Biochemist: The target is a SpoVT-AbrB domain-containing protein from Chloroflexota, possibly just one domain of it: MPQLEKGGKWVFGWSIVGVGGEIAIPPAAFSEYGFRVGSEVLFLRGSRRSGGLIIGLPERLAQSKISLQSRVIEQGCIEAGGRIKIPEIAGVNPGSRLLVVRGSRLALSFLAYGPIVEIAQNHPEIEIFV

The starting design is an 81-residue minibinder: MDEEEYREVKRHLRNIYDMLVRAVRSGDEERIESALDDLHLVMDLYAEYFDEDMFRLMGRRNEEAARRRIIERIKEFIEAQ

The two are predicted to dock like this:
């Protein structure tokens, strides 16, 4: 399920936010971004265009030459089953459907709305993770 | 428009522009990809400042022509108003 249009973002799937505020990271993204159960991650504030959030390993984000500390909202830990609790400050409600896409190799994106989310809604073949 | 945020994005892009131009000049593919990863992260975090064509170019960033166009687009952003 690589790209919804030529040159566009690579889509890993949808993740549904659970009643406890947790989401599953799609297995392909989990592997590609080097996540493991017990990994500590940083949550970065999503863009105003797309909402949601961005999740990255501290060691990968440290490879960046750009300081993004103003965008870090909280630290979290990957739990059993590749699940992670979204911080309440991120403003993502239980039941929300986040589109999980490849962005930079430094951090994984979870989009709440915007142009690519609208395109993705026309693609019922995109896998949904709960 | 948040003028402070816009200036912050410009500062990030100036830094990335300098790194990317030097990396391309050196021919060091690892340094080029590192600068493009930084650019992509900035674009994801500040997506409202970039159009869809810019994202399409980033999808083709392993092509030399696309890299030249990306550099041009960053320069245009930095020099705007």

What does the site look like?

Structural biologist: The binder's second helix lies across the target's hydrophobic L44, I54, I66, L68 and L106, while its first helix meets K65, I66 and S70. Around them, the target's basic K9, R48, R71 and R105 pair with binder carboxylates. All structures and binding effects here are computed predictions, not experimental measurements. Each variant is compared with the template, the best design so far.

Biochemist: Binder H12 rests on target I66, and binder L41 on L68 and L106. Should H12->Y with L41->M go into affinity maturation?

Structural biologist: No, predicted binding drops sharply, and no reliable pose emerges. Tyrosine may crowd I66, or flexible methionine may fit less well than leucine; the pair doesn't distinguish them.

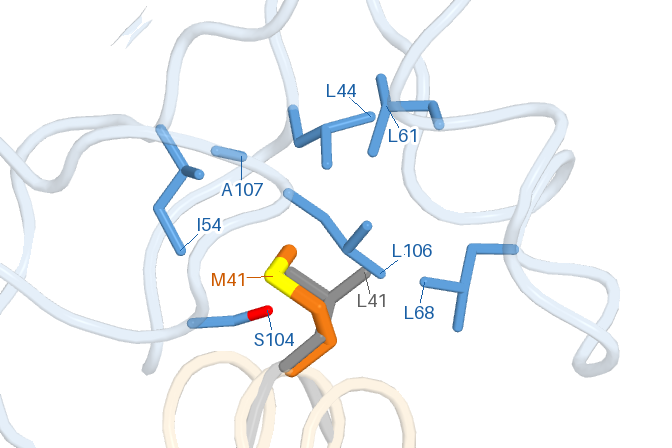
L41->M laid onto the template's pose near target L68 and L106, with the old side chain gray, the new one orange and target residues blue. In every panel, a dashed line is a polar contact in that particular model; the text goes by what most predictions agree on, which may be fewer bonds.

Biochemist: F55, in the binder's third helix, lies against target K9. Would F55->Q disrupt binding?

Structural biologist: Yes, severely, in the prediction. The binder cannot be placed with confidence. Glutamine probably cannot replace the ring's nonpolar packing, whether against the target or within the binder.

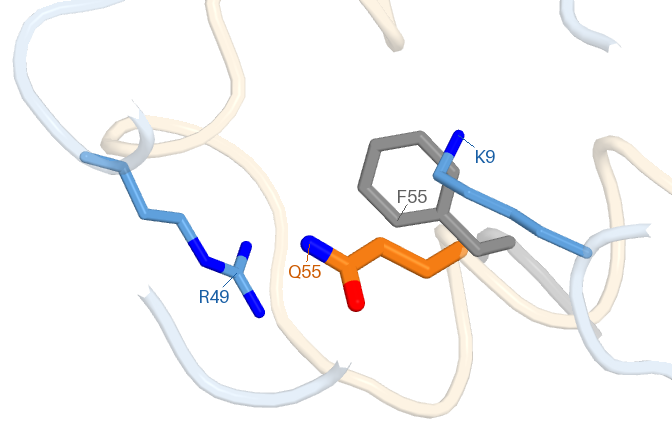
F55->Q laid onto the template's pose, with target K9 and R49.

Biochemist: Back to binder H12, on target I66. Does H12->L push affinity up or down?

Structural biologist: Neither, by the computation. Leucine still covers I66, though binder E8 loses its hydrogen bond to S70. The histidine ring seems dispensable.

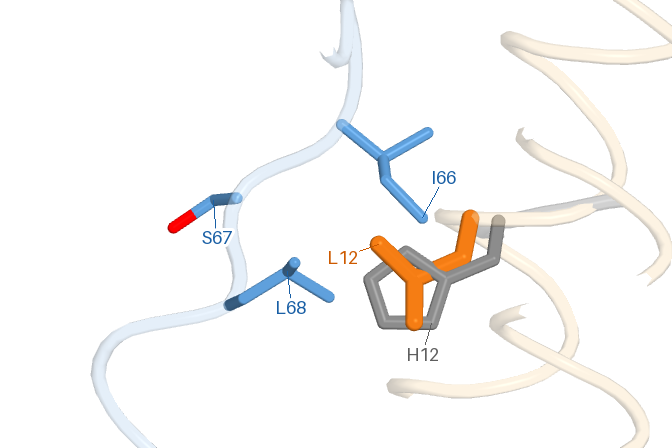
H12->L with target I66, S67 and L68.

Biochemist: N15, in the binder's first helix, only grazes target I66. Is N15->T a stronger binder, a weaker one, or no change?

Structural biologist: A stronger one, as modelled, and it becomes the template. Threonine only brushes K65 and I66, while binder V42 gains contact with I66 and binder L45 loses L68. The helices may settle differently, but threonine's own contacts don't explain the gain.

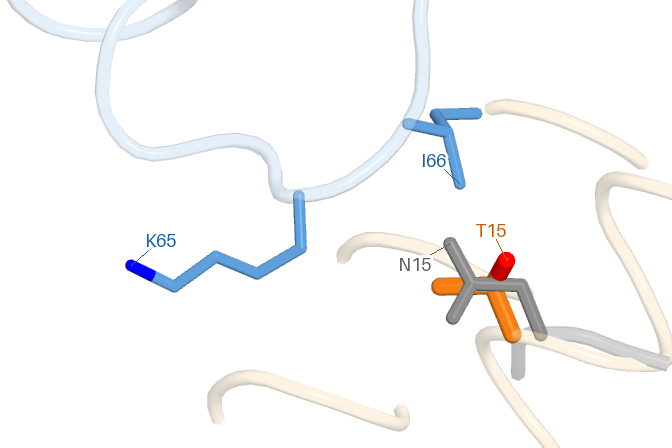
N15->T with target K65 and I66.

Biochemist: Binder E33, on the second helix, forms a salt bridge with target R105. Does E33->Q retain, exceed or fall short of the template's binding?

Structural biologist: It is predicted to fall far short, with no dependable pose. Glutamine keeps the shape but drops the charge, so attraction to this basic surface probably matters.

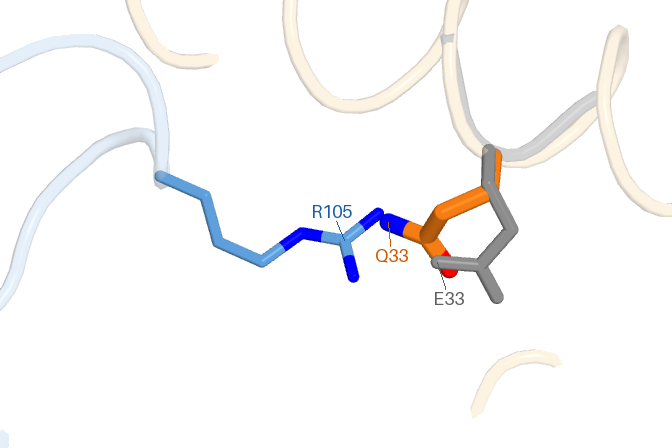
E33->Q laid onto the template's pose, with target R105.

Biochemist: Binder L41 contacts target L68, S104 and L106, and Y46, in the following loop, lies on R71. Does L41->F with Y46->W favor binding or disfavor it?

Structural biologist: The prediction strongly disfavors it, leaving the pose uncertain. Both side chains grow, and I suspect crowding around the enclosed position 41, though neither edit is isolated.

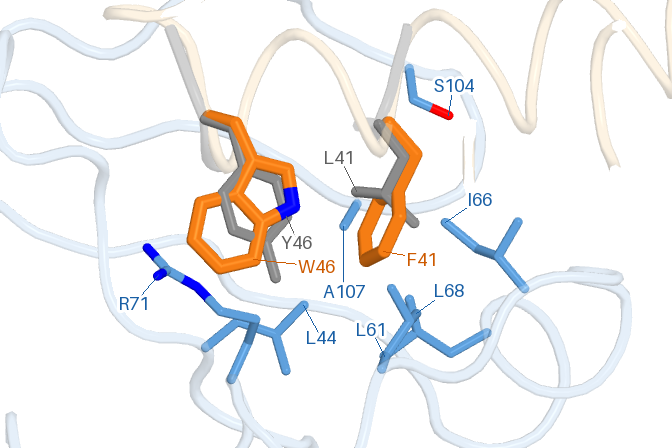
L41->F and Y46->W laid onto the template's pose, with target L68, R71 and S104.

Biochemist: Consider binder F55 again, on target K9. Does F55->D belong in a maturation round?

Structural biologist: No, computed binding suffers badly, and no convincing complex forms. Aspartate could in principle pair with lysine, yet it fares like glutamine, suggesting this position needs nonpolar bulk.

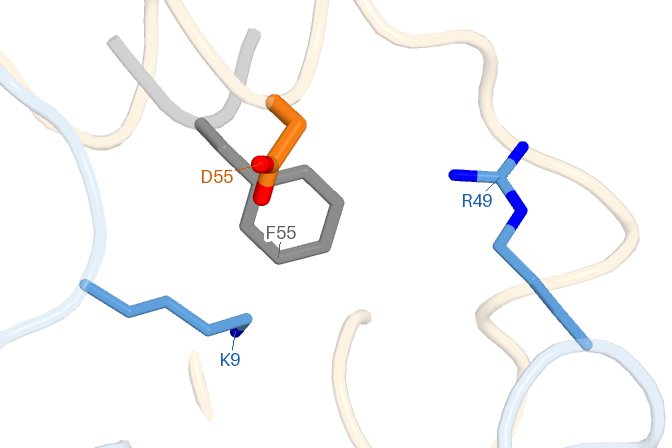
F55->D laid onto the template's pose, with target K9 and R49.

Biochemist: Binder L45 sits against target L44, I54 and R71, and binder E48 holds target R48 through a salt bridge and a hydrogen bond to its backbone. Would L45->V with E48->Q disrupt binding?

Structural biologist: Yes, heavily, as predicted, and the placement becomes unreliable. Valine has less reach and glutamine lacks the charge; either could be responsible.

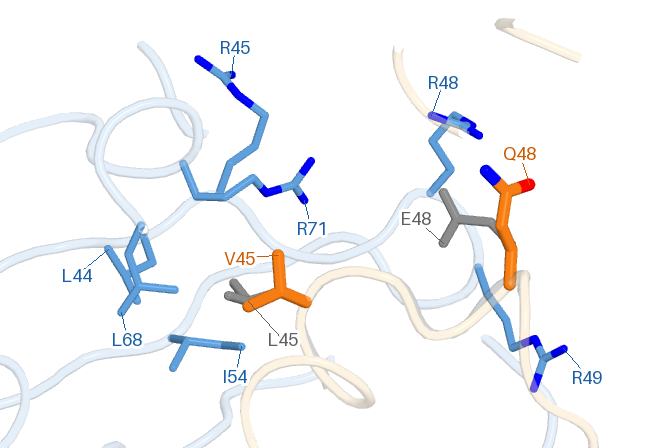
L45->V and E48->Q laid onto the template's pose, with target L44, R48, I54 and R71.

Biochemist: G59, in the binder's third helix, just skims target G7. What's your opinion of G59->A, up or down?

Structural biologist: Predicted affinity stays about level. The added methyl settles against G7, but such a small contact apparently adds little.

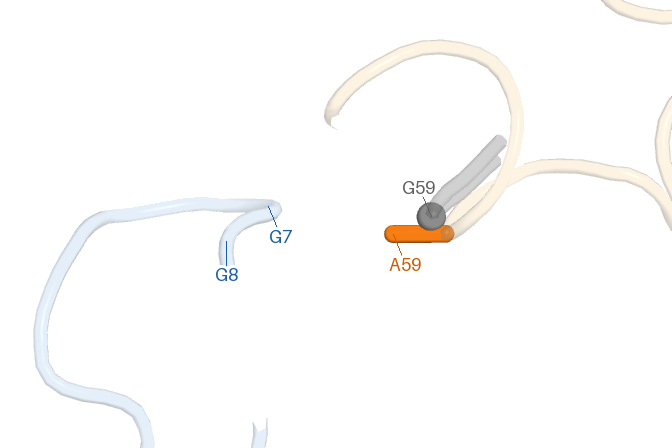
G59->A with target G7 and G8.

Biochemist: Binder D38, on the second helix, hydrogen-bonds to target S64 and the K65 backbone. Which bin for D38->H: stronger, weaker or unchanged?

Structural biologist: Essentially unchanged in the model. Histidine loses the S64 hydrogen bond, keeps the one to K65, and packs against S64, K65 and L106. Elsewhere, binder T15 gains K65 and binder H40 gains G8 and a hydrogen bond to the G103 backbone, while V42 leaves I66. The changes seem to cancel.

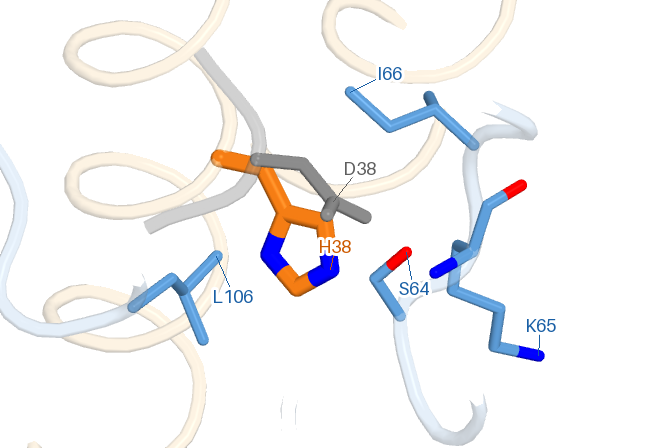
D38->H with target S64, K65, I66 and L106.

Biochemist: Binder M19 leans on target K65, and the binder's loop residue Y49 hardly reaches R48. How does M19->T with Y49->W compare with the template?

Structural biologist: Its predicted binding falls short. Threonine scarcely reaches K65, and tryptophan finds no lasting partner on the target. Losing methionine's cover of the lysine stem is a plausible cause, though tryptophan may contribute.

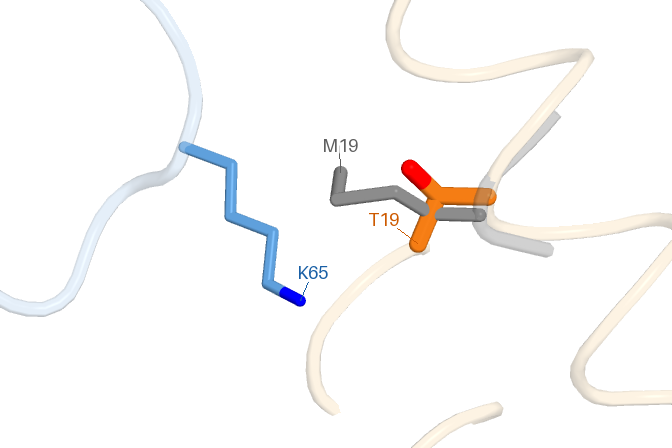
M19->T with target K65.

Biochemist: Binder H12 rests on target I66, and R56, in the third helix, is in slight contact with target E5, K6 and G7. Does H12->N with R56->E favor binding or disfavor it?

Structural biologist: It favors predicted binding, and this variant becomes the template. N12 keeps I66 and hydrogen-bonds to the S67 backbone, while E56 forms a salt bridge with K6, replacing a like charge. Either edit could account for the gain. Binder T15 and H40 also pick up the contacts seen with D38->H, where they brought no net benefit.

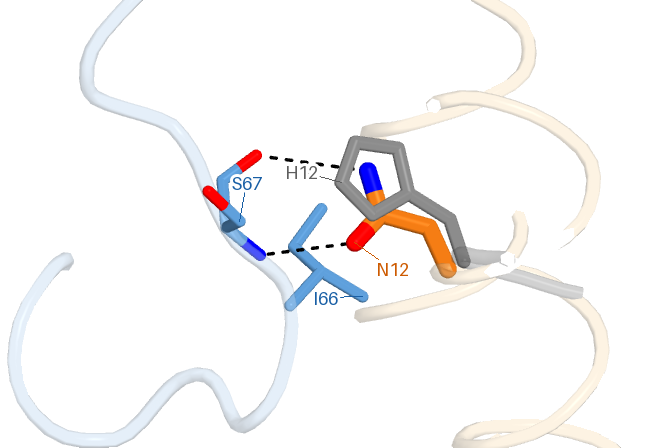
H12->N with target I66 and S67.

Biochemist: Binder L45 touches target L44, I54 and R71, and E56 now pairs with K6. Should L45->Y with E56->L go into maturation?

Structural biologist: No, a large loss of binding is expected. Tyrosine touches only R71, giving up L44, I54 and the backbone hydrogen bond to R71, and L56 merely grazes K6. The ring is probably too big, but the lost salt bridge may share the blame.

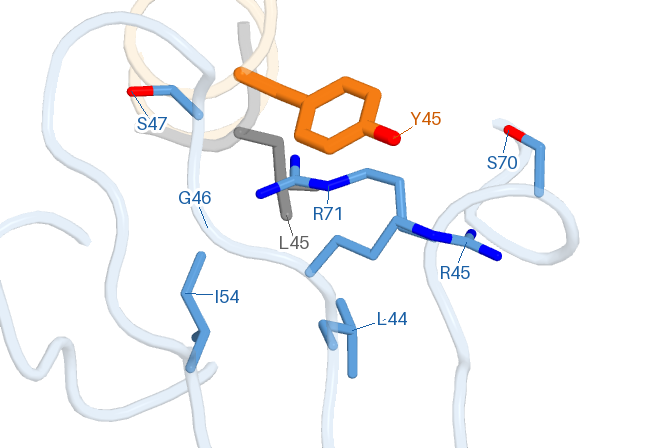
L45->Y with target L44, I54 and R71.

Biochemist: Binder L41 now nestles among target I66, L68, S104 and L106, while Y49 stays at the fringe of R48. Would L41->T with Y49->Q disrupt binding?

Structural biologist: Yes, greatly, according to the model. Threonine keeps I66 and L68 and hydrogen-bonds to S104, but loses L106; glutamine makes no consistent target contact. A small polar residue probably underfills this greasy spot, although Y49 could matter in ways its contacts don't show.

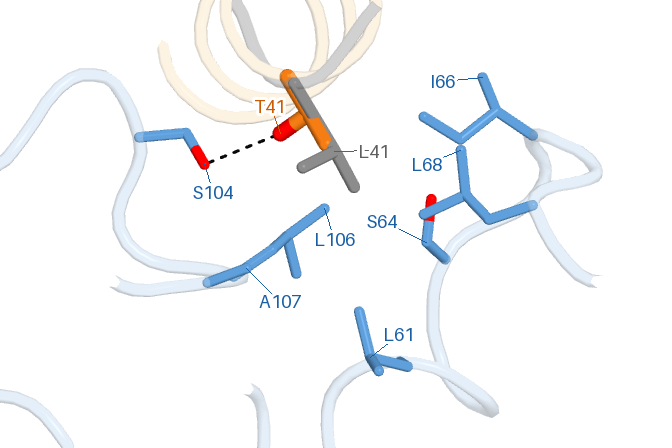
L41->T with target I66, L68, S104 and L106.

Biochemist: Binder E8 hydrogen-bonds to target S70, and binder F50 uses its backbone to bond with R49. Does E8->K with F50->I move affinity up or down?

Structural biologist: Far down, as computed, with no trustworthy pose. Lysine brings positive charge toward a basic surface, and isoleucine may reshape the binder's loop. Their effects can't be separated.

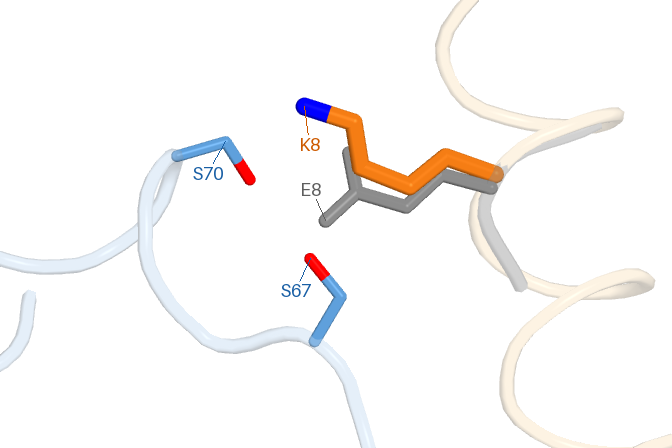
E8->K laid onto the template's pose, with target S67 and S70.

Biochemist: Binder L45 still meets target L44, I54 and R71, and Y46 lies on R71 and hydrogen-bonds to S70. Is L45->I with Y46->W stronger, weaker or unchanged?

Structural biologist: About unchanged, in the prediction. Isoleucine loses L44 but keeps I54 and R71, including the backbone hydrogen bond. Tryptophan stays on R71 without bonding to S70. Its tolerance here points toward L41->F as the trouble in the earlier pair, albeit on a different template.

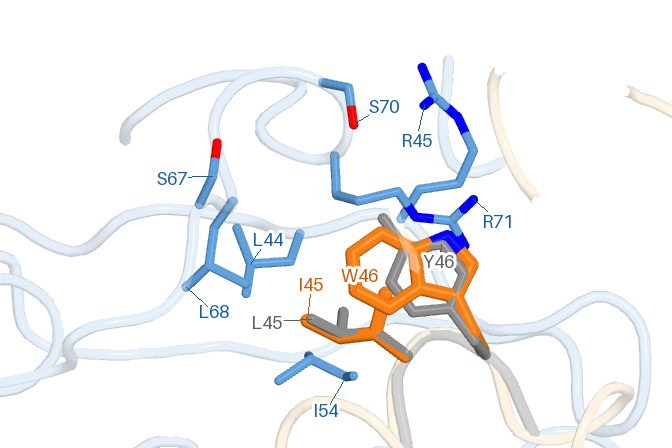
L45->I and Y46->W with target L44, I54, S70 and R71.

Biochemist: Binder E56 has its salt bridge to target K6. Does E56->D retain, exceed or fall short of the template's binding?

Structural biologist: It is predicted to retain it. The shorter acid still pairs with K6, so charge seems to matter more than length. Binder F55 leaves K9 at no evident cost, hinting that its ring matters for more than that contact.

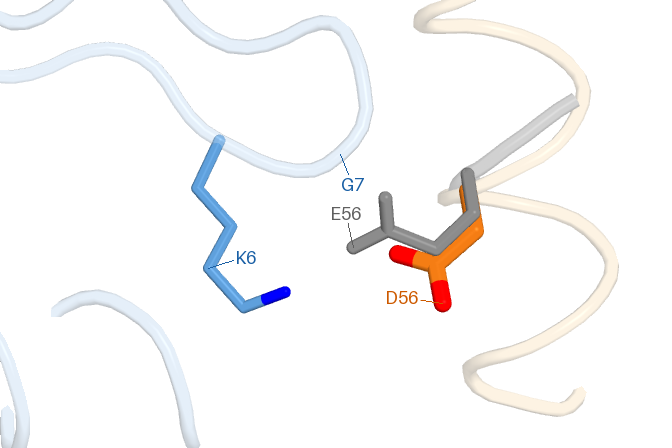
E56->D with target K6 and G7.

Biochemist: Which design comes out best overall?

Structural biologist: The one carrying N15->T, H12->N and R56->E, with a confidently modelled interface and far better predicted binding than the start: MDEEEYREVKRNLRTIYDMLVRAVRSGDEERIESALDDLHLVMDLYAEYFDEDMFELMGRRNEEAARRRIIERIKEFIEAQ

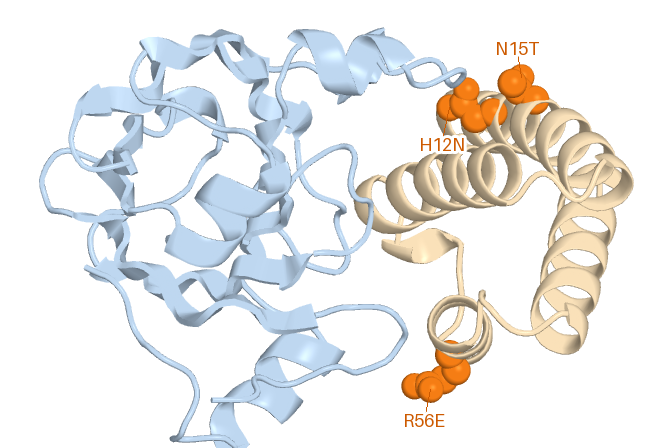
The final complex, with the target pale blue, the binder pale orange and side chains that differ from the start as orange spheres.

Biochemist: So what does this target want from a binder?

Structural biologist: The predictions favor a snug aliphatic center: leucine at binder position 41, among target I66, L68 and L106, and leucine or isoleucine at 45, against I54 and R71. They favor keeping F55, an aromatic residue at 46 and probably M19 over target K65, with threonine at 15 and asparagine at 12 beside I66.

Around that center they favor acids facing the target's basic residues: E33, probably E48, and glutamate or aspartate at 56 for K6. Binder D44 pairs with target K9 in the models but is untested. Positions 12, 38 and 59 have some latitude.

They argue against polar replacements for F55 and against neutralizing E33. More tentatively, since these edits come in pairs, they discourage replacing L41, putting valine or tyrosine at 45, and turning an interface acid neutral or basic.